# Fitting an antibody Fv to the Cro/Cl protein

This site on the Cro/Cl protein mixes acidic and basic side chains with nonpolar ones, across helices and their adjoining loops. An antibody must cover the greasy parts without stripping water from charges that it cannot pair. All structures and outcomes here come from computation, and none from measurement.

Target sequence: MAETLRTHRERAKLTQKEVAEMIGVTPNTINNWEKDSSNLKDFYTKKFMEIYKVTYDDIFLGKEHRISVPLLNKHAS

Starting Fv: VH: QVQLVQSGAEVKKPGASVKVSCKAFGYTFTRYFMHWVRQAPGQGLEWVGWIFSRLGIPNYAQKFQGRVTMTRDTSISTAYMELSRLRSDDTAVYYCARADSDHGVADIWGQGTMVTVSS VL: DIQMTQSPSSVSASVGDRVTIACRASESIENYLNWYQQRPGKAPQLLIYAASSLQSGVPSRFSGSGSGTDFTLTINSLQPEDFATYYCQQGLFLPKTFGGGTKLEIK

Structure prediction before any mutation:
């Protein structure tokens, strides 16, 4: 089952700063990619696969959504 | 006190390999990255790569890709850099330096290991 | 790769002078600019990180400024022990890269 970049990072017990450093981007870039990975370039996706020890199919590439809660507006993301 | 202690000087012939060690003292080894930086005689600093000590995941400068391997042993708080197929222009002092996960800074440096490659 | 251009490559100055050293990145590195001092025969030592933050134990006569692509290290009231080579380093992108160095000679 594909999971978000944030879920993979939290499971690995890594901070956004640690991941940013391993990839060579800012922590804000990691935060933005965790919110929306739709346009994540293949080069960076492969970096995440290596860091989190997961396959391409294990990573959800898209807009992060909060817990599915009926009646929320556009998920105030 | 925080310090990094590197292995001793090495003299190698072209085509050989060298493995330099860097033992960490006084801090939690697995919380930090370790830079490897070299300096040829009379020249500036050149980044070789680094490794995240906890995960053992390295990143190498492209110039060294295929010739360098960075590893660590967390049980003895030690990082290693191995450079293969040595040539005379690999003659340099090789430094390890601790980096935190912020700003890529190298805040604690080892004393350096001179590697001389000569025929 | 981010190219870091330091200038000047060397400078001679007298004790008490104010010296500035420039570092320019080939693209924006925000404030991910670190400065190191290397005395002859010694390992480099961190002076300034995050463009302007002074490392613990570094004298207050050292200061850093800049962001984006243009950065400056300033030494106010130069002392004899400041004879060294100074390097800037960008810490944002991989591979990490250093400037070419500035050798400071004290007259």
């Amino acid at each position: 089952m594909a999971e978000t970049l944030r879920t993979h990072r939290e499971r690995a017990k890594l901070t956004q700063k640690e991941v940013a450093e391993m990839i060579g981007v800012t922590p804000n870039t990691i935060n933005n990619w965790e919110k929306d990975s739709s346009n994540l370039k293949d080069f960076y996706t492969k970096k995440f696969m290596e860091i989190y020890k997961v396959t391409y199919d294990d990573i959800f590439l898209g807009k992060e959504h909060r817990i599915s809660v009926p009646l929320l507006n556009k998920h105030a993301s | 006190q925080v310090q990094l202690v590197q292995s001793g000087a090495e003299v190698k012939k072209p085509g050989a390999s060298v493995k330099v060690s860097c033992k960490a003292f006084g801090y939690t080894f697995t919380r930090y990255f370790m830079h490897w930086v070299r300096q040829a005689p009379g020249q500036g600093l050149e980044w070789v790569g680094w490794i995240f000590s906890r995960l053992g995941i390295p990143n190498y400068a492209q110039k060294f890709q295929g010739r360098v391997t960075m590893t660590r042993d967390t049980s003895i708080s030690t990082a290693y850099m191995e450079l293969s197929r040595l040539r005379s222009d690999d003659t340099a002092v090789y430094y390890c330096a601790r980096a935190d996960s912020d700003h890529g800074v190298a805040d604690i440096w080892g004393q350096g290991t001179m590697v001389t490659v000569s025929s | 790769d981010i190219q870091m251009t330091q200038s000047p490559s060397s400078v001679s100055a007298s004790v008490g002078d104010r010296v500035t050293i420039a570092c320019r990145a080939s693209e924006s590195i925000e404030n991910y600019l670190n400065w190191y001092q290397q005395r002859p025969g010694k390992a480099p030592q961190l002076l300034i990180y995050a463009a302007s933050s002074l490392q613990s134990g570094v004298p207050s006569r050292f200061s850093g400024s800049g962001s984006g692509t243009d950065f400056t290290l300033t030494i106010n009231s130069l002392q004899p022990e400041d004879f060294a080579t100074y390097y800037c380093q960008q810490g944002l992108f991989l591979p990490k890269t250093f400037g070419g160095g500035t050798k400071l000679e004290i007259k």

Antibody residues carry H: or L: for the heavy or light chain, and target residues have no prefix. Numbering runs sequentially along each chain. The starting Fv is the first lead.

## The Lys13 loop and the Glu21 helix

The first mutant changes H:arginine 54 to tyrosine and H:aspartate 102 to glutamate. H:Arg54 hydrogen-bonds to the Lys13 backbone, while H:Asp102 grazes Lys17 and Glu21. It would seem that the pair leaves predicted affinity far lower. No reliable complex emerges, so contacts cannot explain the loss.

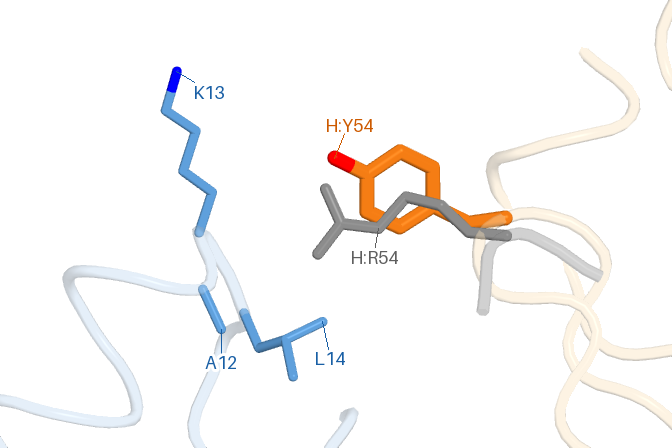
H:arginine 54 to tyrosine beside Ala12, Lys13 and Leu14, with the old side chain gray, the new one orange and target residues blue. Here and below, any dashes link polar atoms that lie close in one sampled model; the description keeps to bonds found in a majority of the models.

Next come L:glycine 91 to serine and L:lysine 96 to arginine, at positions that only brush Glu21. The predicted affinity trails that of the current lead by a wide margin. The binding geometry is uncertain; both residues grow, so either might crowd its neighbors.

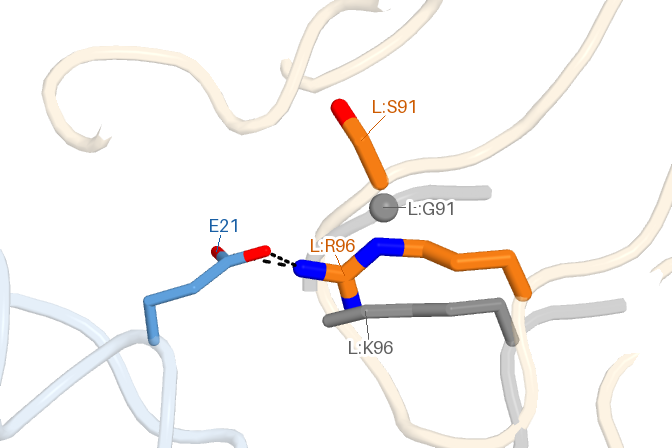
L:glycine 91 to serine and L:lysine 96 to arginine near Glu21.

Consider H:serine 101 to tyrosine with L:leucine 94 to arginine, where the serine rests against Lys17 and Glu18 and the leucine against Ile23 and Gly24. This combination greatly worsens modelled binding and yields no dependable pose. Added bulk against the helix, or charge at a nonpolar contact, could be responsible.

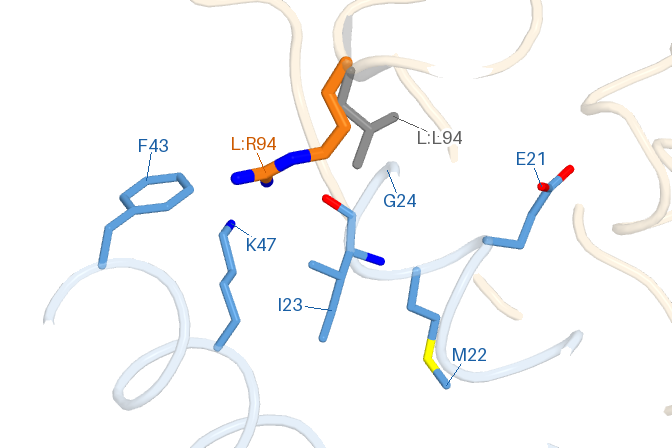
L:leucine 94 to arginine, overlaid on the lead's pose near Ile23, Gly24, Phe43 and Lys47.

## CDR-H2 over Met22

H:phenylalanine 52 to tryptophan enlarges a ring lying on Glu18 and Met22, while H:aspartate 100 to tyrosine replaces a marginal contact with Glu21. Together they appear to leave computed affinity much lower. The Fv cannot be placed confidently, perhaps because one of the larger side chains does not fit.

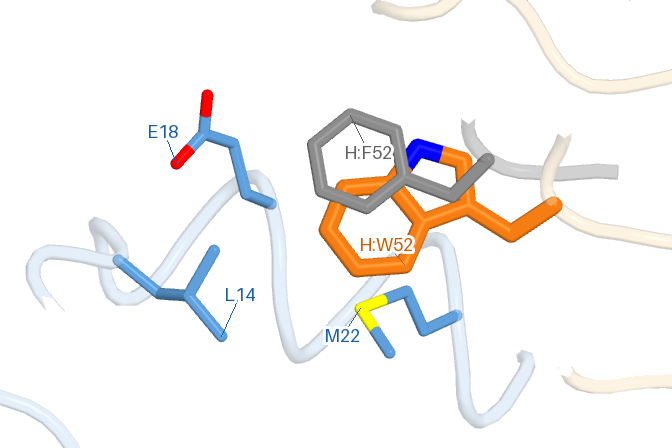
H:phenylalanine 52 to tryptophan beside Leu14, Glu18 and Met22.

Another mutant combines H:phenylalanine 29 to serine with H:leucine 55 to isoleucine. H:Phe29 has no persistent target contact, and H:Leu55 touches Leu14 and Met22. The expected affinity exceeds that of the current lead, and both substitutions carry forward.

H:Ile55 keeps only Met22, and H:Ser29 stays off the target. Elsewhere, H:Arg31 gains a hydrogen bond to the Lys13 backbone and a salt bridge with Glu18, and H:Trp50 gains packing against Met22. The benefit may therefore be indirect, with the loops settling so that neighboring residues engage better, though neither substitution can be credited alone.

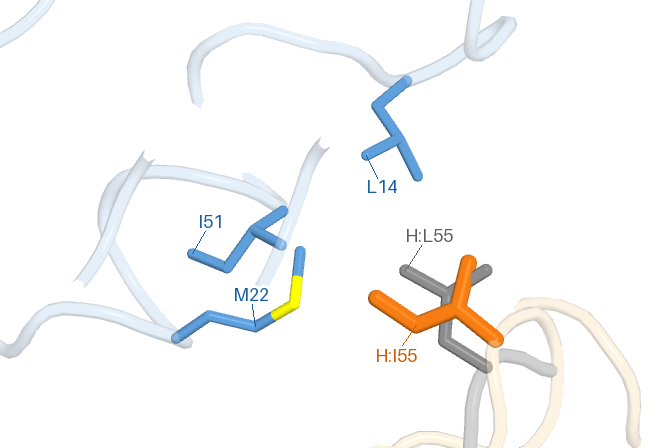
H:leucine 55 to isoleucine among Leu14, Met22 and Ile51.

Take H:phenylalanine 52 to asparagine, which removes the ring from Glu18 and Met22, with H:aspartate 102 to serine, at a position now lacking steady contact. Predicted binding worsens sharply, and no trustworthy pose remains. A small polar amide is probably a poor replacement for an aromatic face against methionine.

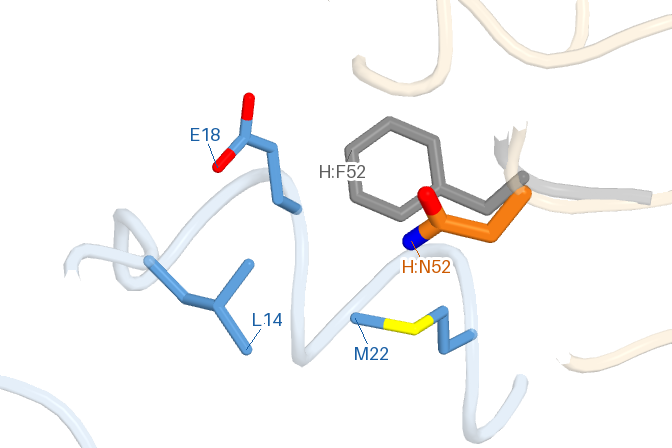
H:phenylalanine 52 to asparagine, overlaid on the lead's pose beside Leu14, Glu18 and Met22.

## CDR-H3 and the light-chain edge

H:serine 101 to aspartate alters the contact with Lys17 and Glu18, and L:leucine 92 to tyrosine alters that with Val25 and Thr26. It would seem that this mutant has far lower predicted affinity. With no settled pose, repulsion from Glu18 and crowding by the tyrosine are both only possibilities.

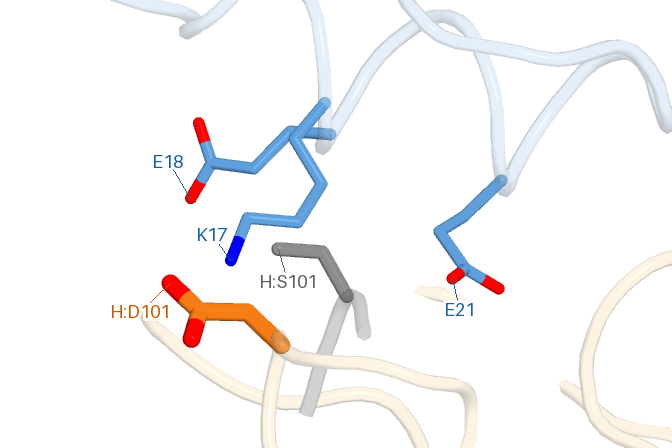
H:serine 101 to aspartate near Lys17, Glu18 and Glu21.

L:glutamate 30 to isoleucine accompanies L:lysine 96 to arginine. In the current lead, L:Glu30 skims Thr26 and L:Lys96 forms a salt bridge with Glu21. The computed affinity roughly equals that of the lead, which stays in place. L:Arg96 preserves the bridge and L:Ile30 still skims Thr26, though L:Leu92 loses its packing there. Either positive side chain seems to suit Glu21, casting suspicion on L:Ser91 in the earlier pairing.

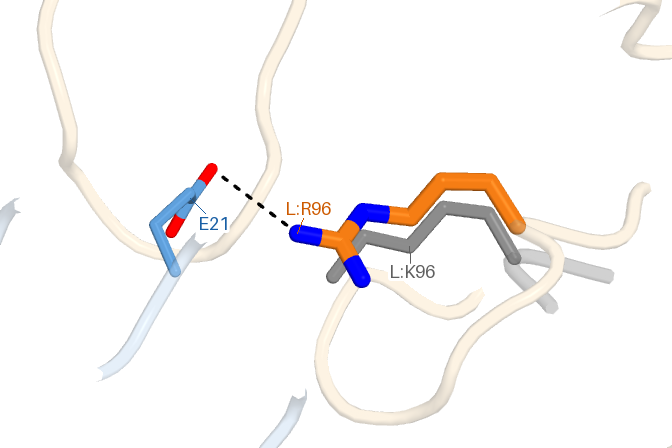
L:lysine 96 to arginine beside Glu21.

Consider H:phenylalanine 52 to tryptophan again, over Glu18 and Met22, now with L:phenylalanine 93 to serine, where the ring scarcely reaches Gly24. Modelled binding deteriorates severely, without a credible pose. Tryptophan has now fared badly with different partners, suggesting limited room at H:52.

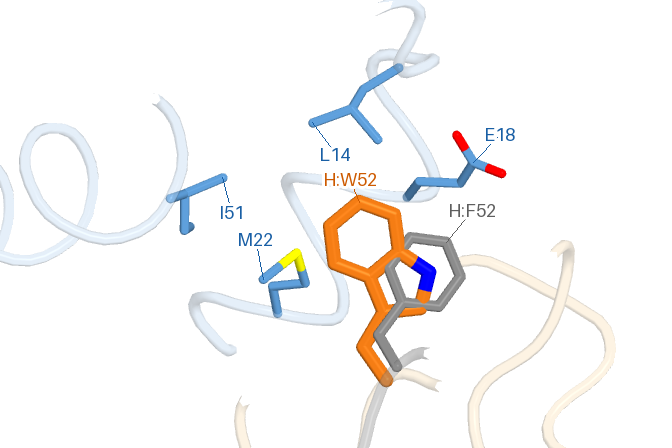
H:phenylalanine 52 to tryptophan among Leu14, Glu18, Met22 and Ile51.

The next mutant joins H:serine 101 to tyrosine with L:glutamate 30 to isoleucine. The serine lies against Lys17 and Glu18, and the glutamate grazes Thr26. The pair appears to leave expected affinity far lower. H:Tyr101 packs against and hydrogen-bonds to Glu18 but gives up Lys17, while H:Arg54 loses packing against Lys13. L:Ile30 remains peripheral and seemed harmless earlier, so the tyrosine is the likelier cause. A new hydrogen bond need not repay disturbed packing.

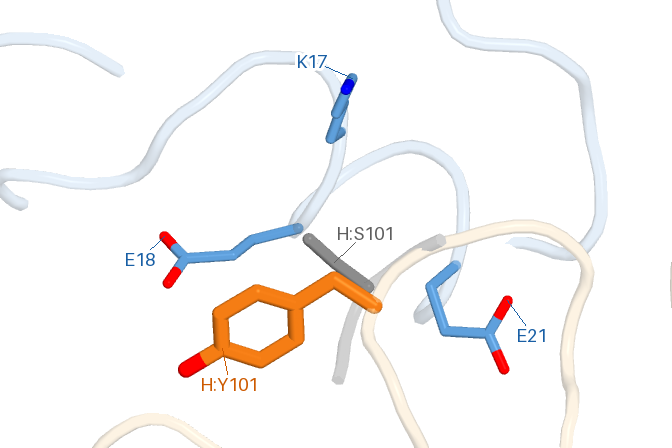
H:serine 101 to tyrosine near Lys17, Glu18 and Glu21.

## The tip of CDR-H2

H:arginine 54 to tyrosine returns alongside H:isoleucine 57 to leucine. H:Arg54 now leans on Lys13 and hydrogen-bonds to the backbone of Ala12 and Lys13, while H:Ile57 meets Glu50 and Ile51. The predicted affinity exceeds that of the current lead, so this mutant replaces it.

H:Tyr54 trades the arginine's contacts for packing against Leu14, and H:Leu57 retains Glu50 and Ile51. Covering a leucine may be worth more than hydrogen bonds for which water competes, although the two substitutions are not separated. The first mutant's loss may thus reflect H:Glu102 or the earlier background.

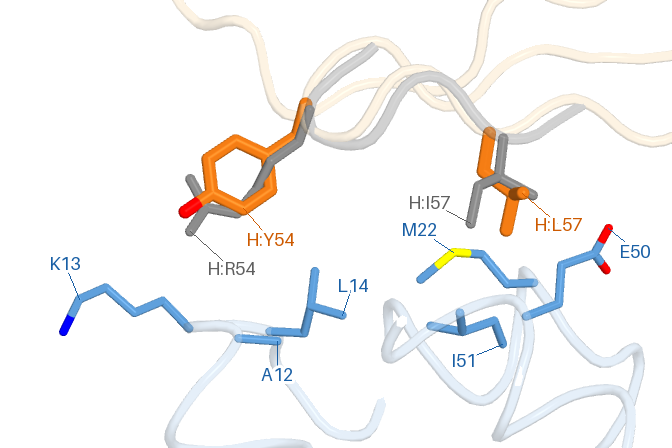
H:arginine 54 to tyrosine and H:isoleucine 57 to leucine, with Lys13, Leu14, Glu50 and Ile51.

Now take H:phenylalanine 52 to tyrosine, adding a hydroxyl to the ring on Glu18 and Met22, with H:glycine 104 to alanine, at a faint contact with Glu21. Computed binding becomes much worse. The pose shifts, and H:Tyr52 instead touches Leu14 and hydrogen-bonds to the Ala12 and Lys13 backbone. H:Tyr54 moves from Leu14 to Ala12 and Lys13, H:Phe33 moves from Glu21 to Glu18, H:Ile55 loses Met22, and H:Ala104 makes no lasting contact. Satisfying the hydroxyl may pull the loop off Met22.

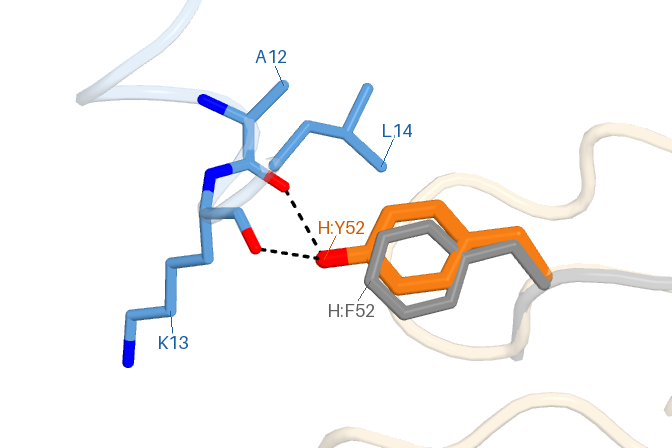
H:phenylalanine 52 to tyrosine near Ala12, Lys13 and Leu14, with the lead overlaid on the mutant's pose.

## Met22 and its flanks

H:phenylalanine 33 to tyrosine and H:tryptophan 50 to arginine change rings that both touch Met22, with H:Phe33 also covering Glu21. It would seem that they leave modelled affinity far lower. No convincing complex forms, plausibly because both bring polarity to a nonpolar cluster.

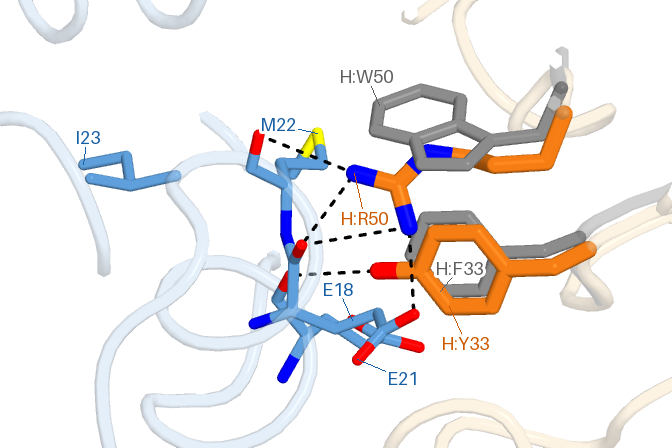
H:phenylalanine 33 to tyrosine and H:tryptophan 50 to arginine around Glu18, Glu21, Met22 and Ile23.

H:tryptophan 50 to valine shrinks a neighbor of Met22, while H:serine 101 to tryptophan enlarges the residue against Lys17 and Glu18. The expected affinity trails that of the current lead. H:Val50 has no stable contact and H:Trp101 keeps only Glu18. H:Phe33 gains Glu18 and H:Phe52 gains Leu14, apparently too little to offset the lost packing.

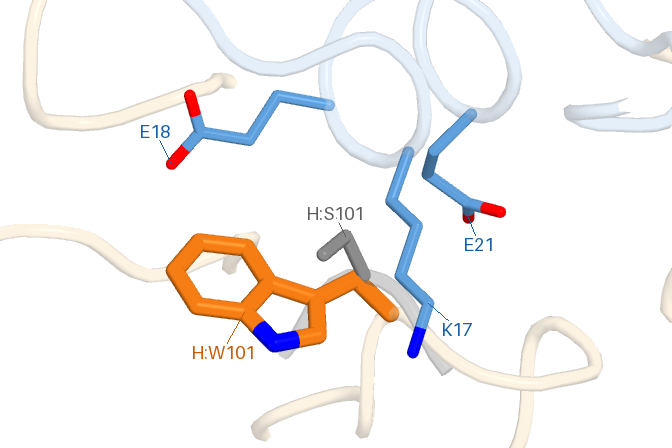
H:serine 101 to tryptophan beside Lys17, Glu18 and Glu21.

Consider H:tyrosine 54 to glutamine with L:leucine 94 to glutamate, where the tyrosine covers Leu14 and the leucine covers Ile23 and Gly24. The pair worsens predicted binding. H:Gln54 hydrogen-bonds to the Lys13 backbone, and L:Glu94 merely brushes Glu21 through Gly24. Although H:Ile55 picks up Leu14 and H:Leu57 picks up Met22, weaker packing at the substituted positions and an acid near Glu21 may cost more.

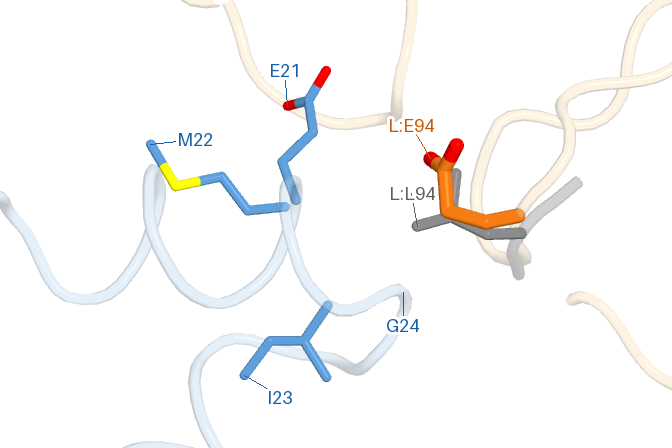
L:leucine 94 to glutamate near Glu21, Met22, Ile23 and Gly24.

H:isoleucine 55 to phenylalanine changes a contact with Met22, and H:leucine 57 to arginine changes the packing against Glu50 and Ile51. Together they appear to leave computed affinity much lower. The pose is unresolved; the ring may be too large, or the arginine ill suited to Ile51 despite nearby Glu50.

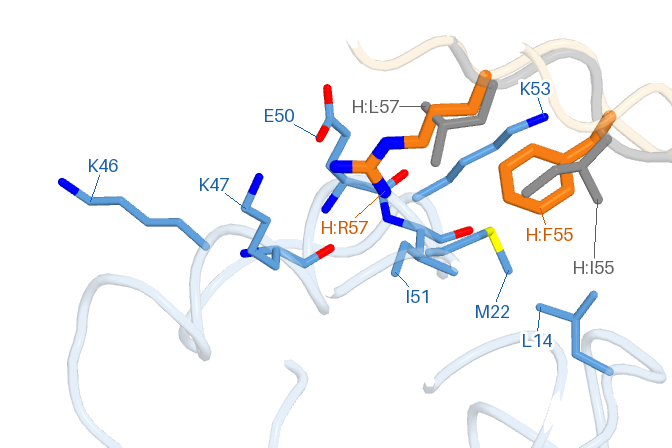
H:isoleucine 55 to phenylalanine and H:leucine 57 to arginine, overlaid on the lead's pose near Met22, Glu50 and Ile51.

## The whole interface

The best design carries H:Ser29, H:Tyr54, H:Ile55 and H:Leu57. It is predicted to bind far better than the starting Fv, with a confidently modelled interface.

Final Fv: VH: QVQLVQSGAEVKKPGASVKVSCKAFGYTSTRYFMHWVRQAPGQGLEWVGWIFSYIGLPNYAQKFQGRVTMTRDTSISTAYMELSRLRSDDTAVYYCARADSDHGVADIWGQGTMVTVSS VL: DIQMTQSPSSVSASVGDRVTIACRASESIENYLNWYQQRPGKAPQLLIYAASSLQSGVPSRFSGSGSGTDFTLTINSLQPEDFATYYCQQGLFLPKTFGGGTKLEIK

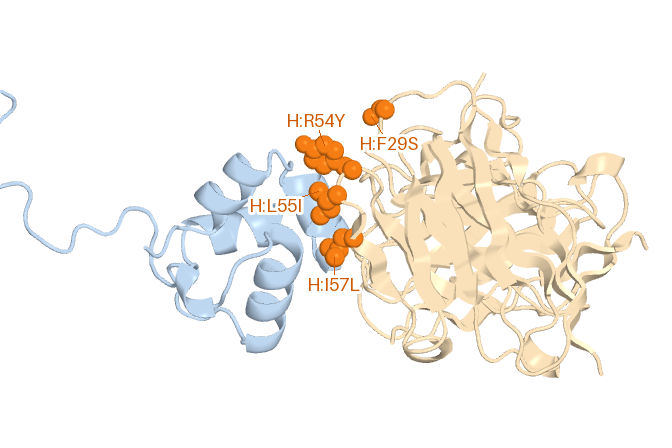
The final complex, with the target pale blue, the antibody pale orange and side chains that differ from the start as orange spheres.

The predictions favor a nonpolar cover for Met22, built from aromatic H:Phe33, H:Trp50 and H:Phe52 and aliphatic H:Ile55. Around it they favor H:Tyr54 against Leu14, H:Leu57 against Glu50 and Ile51, and small, neutral H:Ser101 against Lys17 and Glu18. L:Leu94, L:Leu92 and L:Tyr32 extend the packing from Ile23 to Thr26. Positive side chains pair with the helix's acids, H:Arg31 with Glu18 and lysine or arginine at L:96 with Glu21.

They disfavor replacing H:Phe52, putting a ring or an acid at H:101, shrinking H:Trp50, and introducing charge at H:50, H:57 or L:94. Every mutant carries paired substitutions, so these preferences are inferences, best supported at H:52 and H:101, where several different replacements point the same way.